Biochemist: A methionine juts from a target helix into the site where this 75-residue minibinder sits. The target is an antibiotic biosynthesis monooxygenase from Alphaproteobacteria.

Target sequence: MKKIILTSMAAAVALSTGARAQDCDPSAATAAGVIEIVQFRLAENVEREHFVAAAANTMLALCAMDGFIGRVLSEGEDGMWMDHVRWTNSEAAKTAMAGSMENEALTPFIMSIDPNSMVLSYHIPLVLK

Starting binder: SRLRRQLERKLFLIEEALARDISEEERERLKKYRSEGRKYLKILIEEGSVSEEERADIEKLMAKIMPAVLMVRAQ

Computed backbone of the complex, before any changes:
Amino acid sequence: MKKIILTSMAAAVALSTGARAQDCDPSAATAAGVIEIVQFRLAENVEREHFVAAAANTMLALCAMDGFIGRVLSEGEDGMWMDHVRWTNSEAAKTAMAGSMENEALTPFIMSIDPNSMVLSYHIPLVLK
Amino acid sequence: SRLRRQLERKLFLIEEALARDISEEERERLKKYRSEGRKYLKILIEEGSVSEEERADIEKLMAKIMPAVLMVRAQ
Repeated sequence: MKKIILTSMAAAVALSTGARAQDCDPSAATAAGVIEIVQFRLAENVEREHFVAAAANTMLALCAMDGFIGRVLSEGEDGMWMDHVRWTNSEAAKTAMAGSMENEALTPFIMSIDPNSMVLSYHIPLVLK
Repeated sequence: SRLRRQLERKLFLIEEALARDISEEERERLKKYRSEGRKYLKILIEEGSVSEEERADIEKLMAKIMPAVLMVRAQ
């Protein structure tokens, strides 16, 4: 007689402490040689969920880029978005930006952005002791 | 049309970038994109539409323009 019911309960994982741990993790700043910030608004008639899907579809390309460390895409309360990308060094970040010109997987993401709103800057992370 | 307005906006951004003090490599890249964009803009103006294949190529071109302009501005 086969057992009909196999029940497994997935453990609930508390998610709220990650941001506080990040604030106190000195290795996060030293893991990156440069931080790339892109700020922007969405293009006219772009739905939020469509944009988020387009952004998610860029992750395979980003993960394949030399010197990519991590990315946090965030939405501001006023509708200004920020793409925070960590690279091993400035050369890696700039090579990746130039390479994005030839990567067609990025087209839906880039075309979702209001071009007049885009601002790119590069930042040197500091270790605060 | 919406596509024509988008392309005109991207060409304007190229002209702003070309007015800056940029490297020879950056200048030649932007001039190439400008030349390609001007060809499509002429078609859009004269014929009012483009093929589906041409539309896809125009969108790819416009997506290339943004990184090129942003890198110039970030200097």

Structural biologist: That is target M101, which meets binder helices 2 and 3, while helix 1 reaches target P115. Nothing here has been assayed; the structures and all effects on binding are computed.

Biochemist: In binder helix 1, R2 grazes target N45. Is R2F a help, a hindrance or neither?

Structural biologist: Neither, by prediction. F2 only brushes target E44, so one marginal contact seems to replace another. The starting design remains the incumbent, our best so far and the base for each substitution.

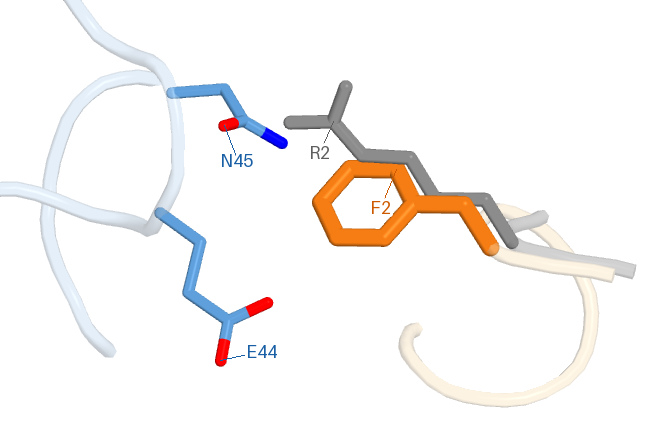
R2F beside target E44 and N45, with the old side chain gray, the new one orange and target residues blue. In every panel, a dashed line is a polar contact in that particular model; only those that persist from model to model count as bonds in the text.

Biochemist: In helix 3, M71 rests against target K94, M97 and A98. Does M71I damage the interface?

Structural biologist: No, predicted binding holds. Isoleucine loses K94 but keeps M97 and A98, which may be the contacts that matter. The incumbent stays.

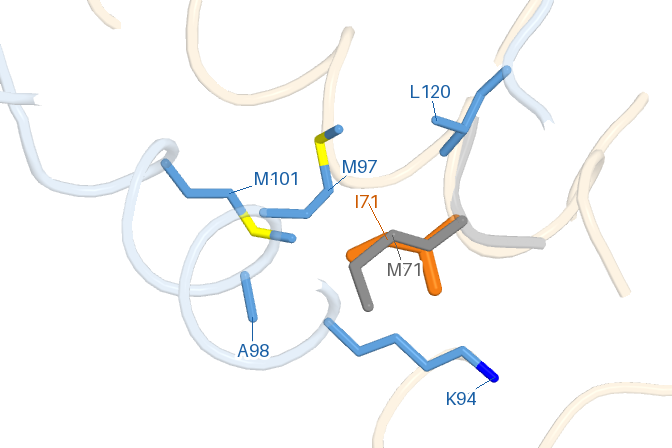
M71I with target K94, M97, A98, M101 and L120.

Biochemist: A68, also in helix 3, touches target M101. What is the expected effect of A68L?

Structural biologist: It is expected to diminish binding. Leucine still touches M101, but binder M71 leaves target K94, while binder R29 and P67 gain target E102 and S100, respectively. The extra bulk may unsettle the fit.

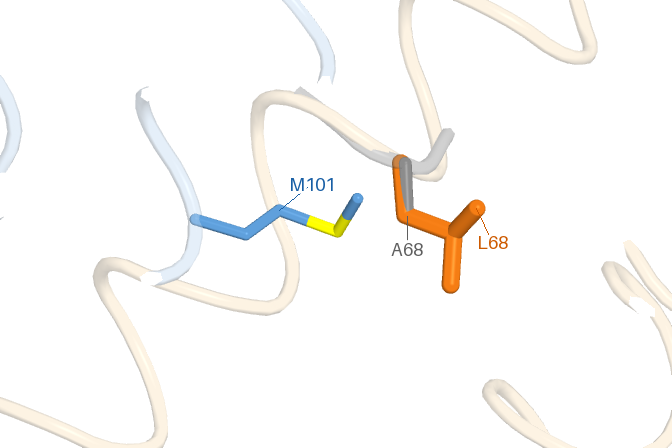
A68L with target M101.

Biochemist: R29 reaches target M101 from helix 2. Your verdict on R29V?

Structural biologist: A major predicted hindrance. The binder no longer has a reliable placement, so I cannot describe new contacts. Valine may be too short to reach M101, and it suits helices less well.

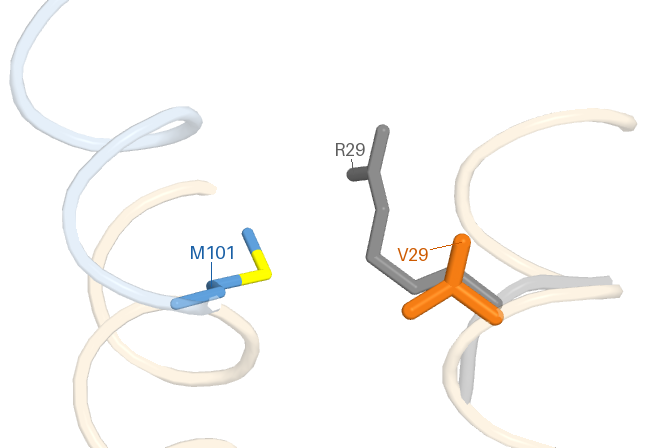
R29V with target M101.

Biochemist: M66 in helix 3 lies against target I110, P115 and M118. Does M66A harm the interface?

Structural biologist: Yes, modelled binding suffers. Alanine only skims I110 and M118; binder R9 also loses target P115 and N116, and binder P67 loses target M97. The methyl group probably leaves this hydrophobic patch underfilled.

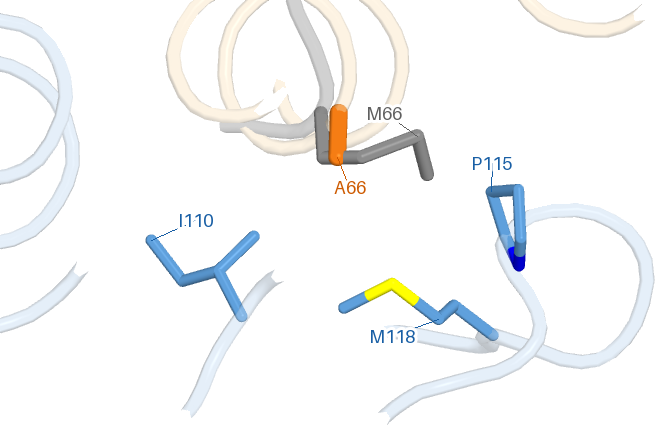
M66A with target I110, P115 and M118.

Biochemist: K64 in helix 3 lies on target M101 and forms a salt bridge with target E102. What should K64F do?

Structural biologist: Weaken binding, the prediction says. F64 meets target T107 and I110 instead, and helix 1 loses contacts with target P115. A ring cannot supply lysine's charge, which plausibly contributes.

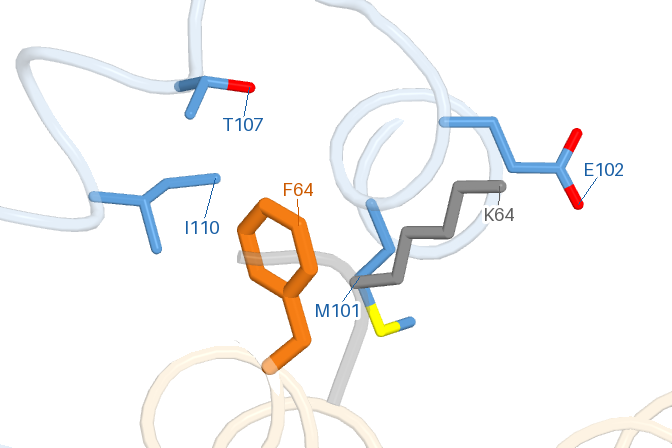
K64F with target M101, E102, T107 and I110.

Biochemist: R2 grazes target N45, and A63 in helix 3 nestles against target T107, I110 and M111. Do R2T and A63T together help or hinder?

Structural biologist: They are predicted to hinder. T2 has no lasting contact, and T63 trades alanine's packing for a hydrogen bond to T107. A branched, polar residue may fit poorly there, though neither substitution is isolated.

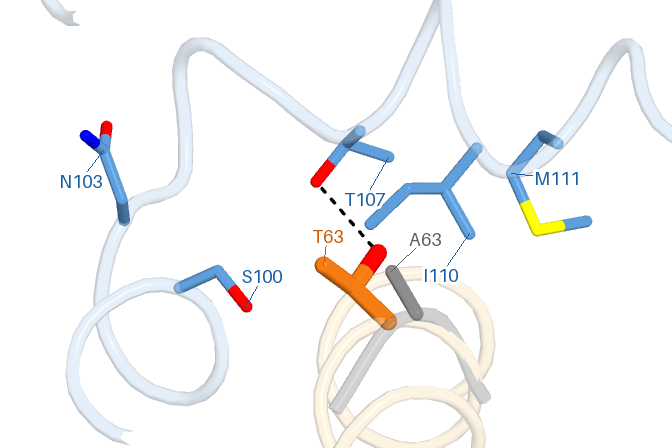
A63T with target S100, N103, T107, I110 and M111.

Biochemist: R9 in helix 1 leans on target P115 and N116. Is R9F damaging?

Structural biologist: Yes, predicted binding suffers badly, and no dependable arrangement of the complex emerges. This partly polar edge may tolerate a flexible arginine better than a rigid ring, but that is conjecture.

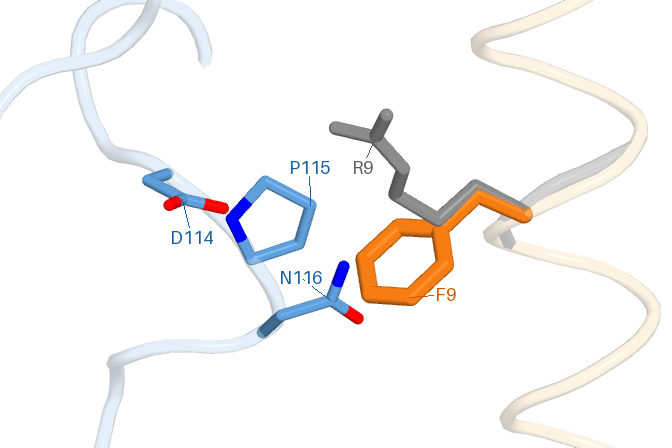
R9F laid onto the earlier design's pose, with target D114, P115 and N116.

Biochemist: Near the end of helix 3, A74 touches target L120 and Y122. What do you expect from A74S?

Structural biologist: No appreciable effect is expected. Serine keeps L120 and loses Y122, suggesting that another small residue suffices. The incumbent is unchanged.

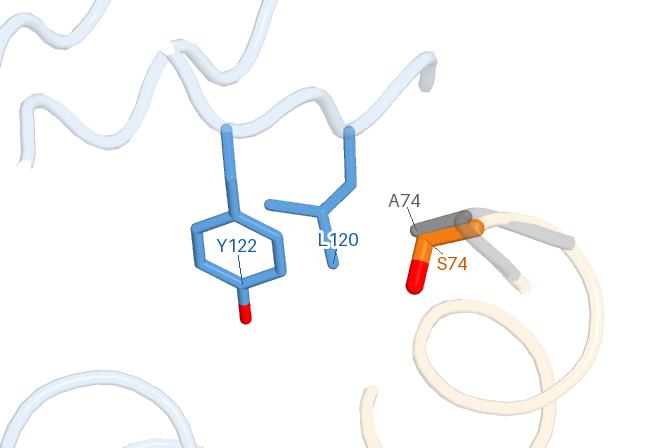
A74S with target L120 and Y122.

Biochemist: M66 covers target I110, P115 and M118, and its neighbour P67 covers target M97 and M101. Your verdict on M66Q with P67V?

Structural biologist: A predicted help, and this design becomes the incumbent. Q66 touches P115, while V67 keeps both methionines and adds M118. Binder K10 and Y33 gain hydrogen bonds to target N116 and E102, respectively, though R9 and K10 lose their packing. Replacing proline may regularize helix 3, and glutamine retains much of methionine's length, but I cannot divide the credit.

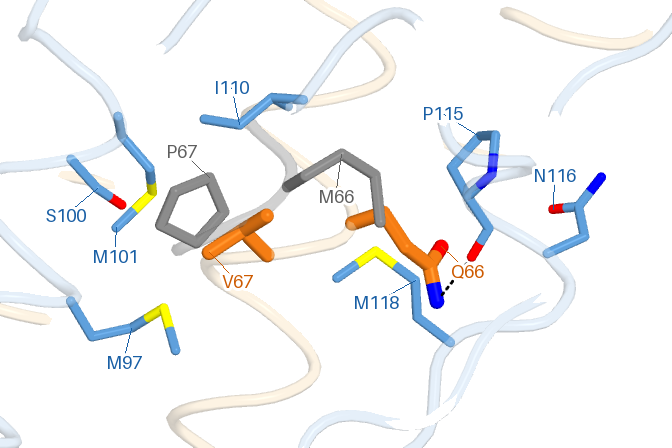
M66Q and P67V with target M97, S100, M101, I110, P115, N116 and M118.

Biochemist: In this incumbent, R2 forms a salt bridge with target E44. Does R2F damage the interface here?

Structural biologist: No, it benefits predicted binding and is carried forward. F2 makes no persistent contact, but the binder shifts: its L13 meets target P115, K60 moves from target M111 to E104, and M62 takes up M111. The K10 and Y33 hydrogen bonds disappear. Releasing the salt bridge may allow better seating, which would fit the neutral result when R2 had no bridge to lose.

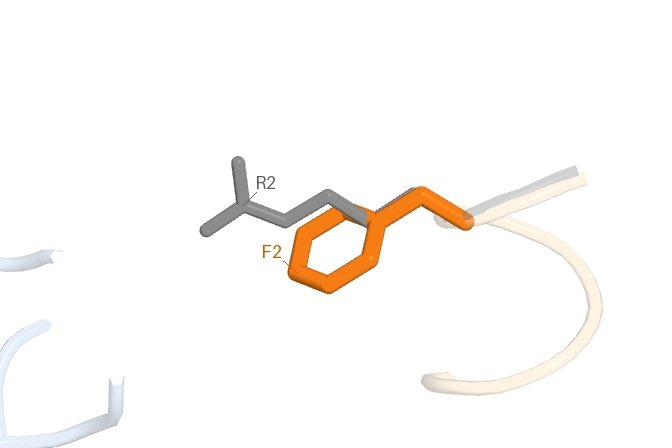
R2F with the old binder laid onto the new pose and no target residue close enough to draw.

Biochemist: L70 in helix 3 spans target M118, V119 and L120. What is the expected effect of L70A?

Structural biologist: Weaker binding is expected. Alanine reaches only L120, so leucine's bulk is probably needed to cover this hydrophobic stretch of loop and strand.

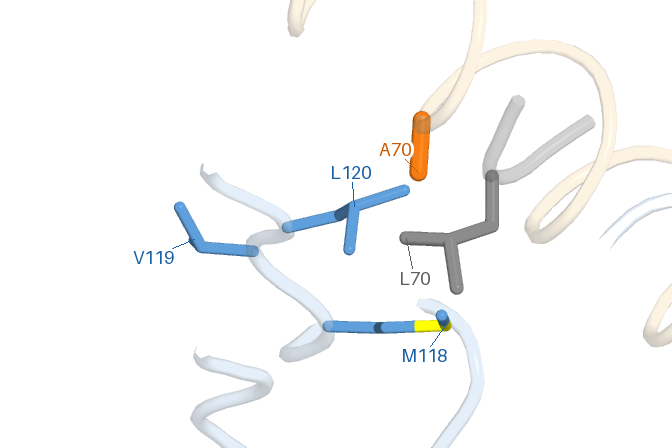
L70A with target M118, V119 and L120.

Biochemist: M71 now contacts target M97 and A98, and A74 contacts target L120. Is M71S with A74Q a help, a hindrance or neither?

Structural biologist: A large hindrance, as modelled. S71 merely brushes target M97, M101 and L120. Q74 touches target L120 and Y122, and binder Q75 gains a backbone hydrogen bond to L120, but binder Y33 stops packing against M101. Lost hydrophobic cover may outweigh the gains, although the two substitutions cannot be separated.

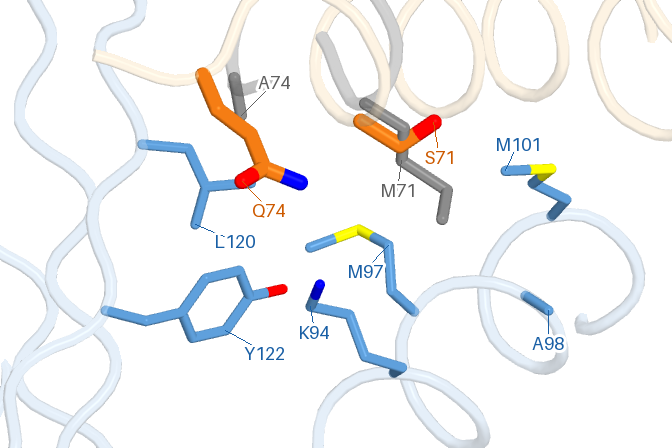
M71S and A74Q with target K94, M97, A98, M101, L120 and Y122.

Biochemist: S35 in helix 2 has no regular contact with the target. Does S35E do harm?

Structural biologist: Yes, computed binding suffers. Glutamate has no regular contact either, so the interface contacts do not explain it.

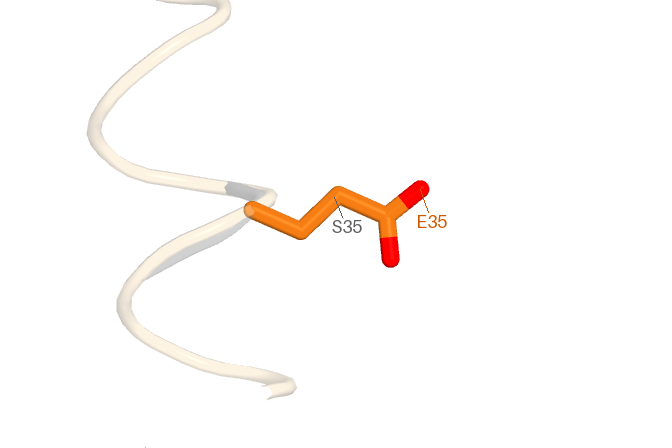
S35E with the old binder laid onto the new pose and no target residue near enough to draw.

Biochemist: K64 still engages target M101 and E102, and A74 target L120. What should K64I with A74L do?

Structural biologist: They are expected to diminish binding sharply. I64 keeps M101 without the salt bridge, and L74 adds target Y122. The binder shifts, parting its L13, K60 and M62 from target P115, E104 and M111, respectively. Lost charge and added bulk could both contribute.

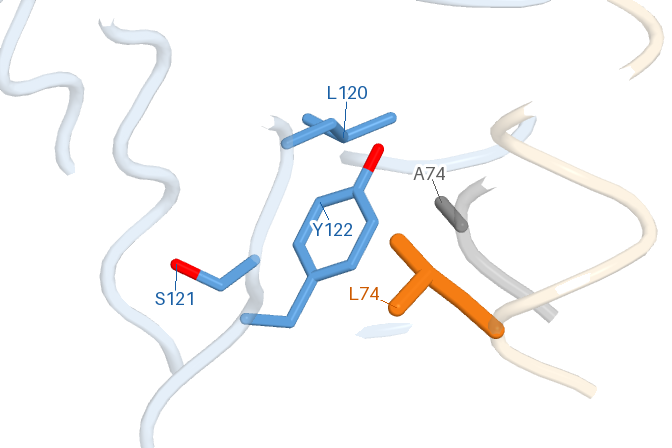
A74L with target L120, S121 and Y122.

Biochemist: K10 in helix 1 only just reaches target M111 and P115. Your verdict on K10Y?

Structural biologist: A help, by prediction, giving a new incumbent. Tyrosine settles against both residues, probably because its broad ring suits the nonpolar faces of methionine and proline.

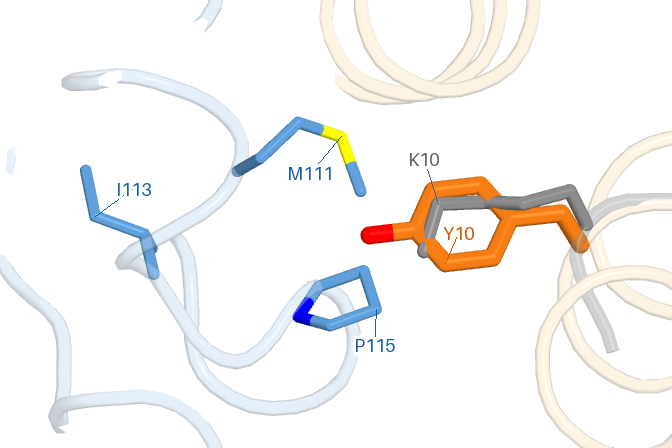
K10Y with target M111, I113 and P115.

Biochemist: With K64 still against target M101 and paired with E102, does K64V alone damage the interface?

Structural biologist: Yes, predicted binding suffers. Valine keeps M101 but loses the salt bridge, and binder Y33 comes off M101. Every hydrophobic replacement tried here sacrifices that bridge, suggesting the charge matters.

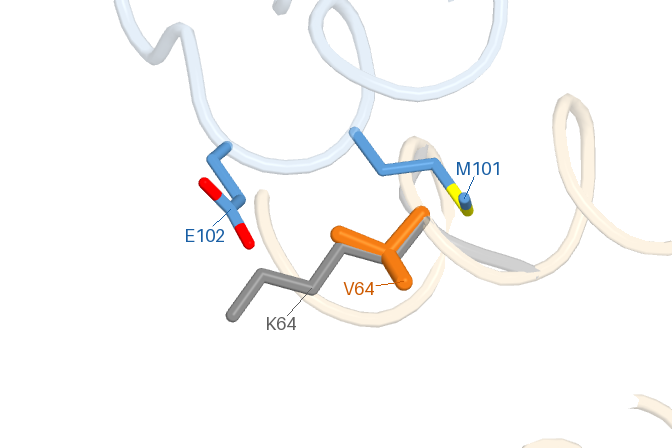
K64V with target M101 and E102.

Biochemist: Which design is best overall?

Structural biologist: The one carrying R2F, K10Y, M66Q and P67V. It is predicted to bind far better than the start, with a confidently modelled interface.

Final binder: SFLRRQLERYLFLIEEALARDISEEERERLKKYRSEGRKYLKILIEEGSVSEEERADIEKLMAKIQVAVLMVRAQ

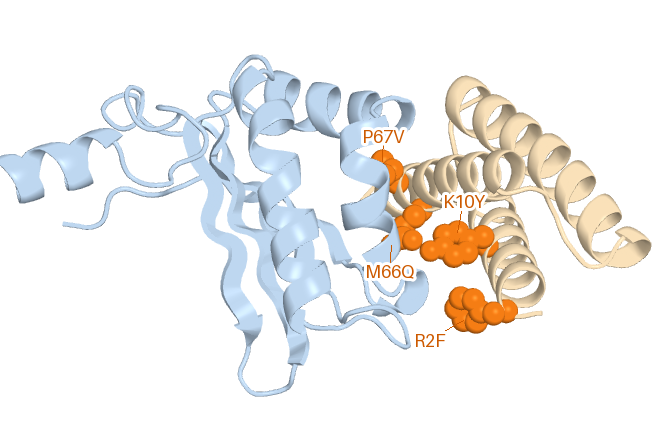
The final complex, with the target pale blue, the binder pale orange and side chains that differ from the start as orange spheres.

Biochemist: So what does this target want from a binder?

Structural biologist: The predictions favor a largely hydrophobic face on helix 3: small A63 against target T107, I110 and M111; V67 against target M97, M101 and I110; bulky L70 across target M118 to L120; and methionine or isoleucine at 71. Alanine or serine suffices at 74. From the other helices, R29 and Y33 cover target M101, while aromatic Y10 joins L13 on target P115.

They also favor particular polar contacts. Binder K60 and K64 pair with target E104 and E102. In the final model, Q66 hydrogen-bonds to the target backbone at I110 and I113, and R73 does so at P115.

They disfavor alanine at binder positions 66 or 70, leucine at 68, hydrophobic replacements for K64, S35E, and especially R9F and R29V. The pairs R2T with A63T, M71S with A74Q, and K64I with A74L are also disfavored, although each brings new contacts.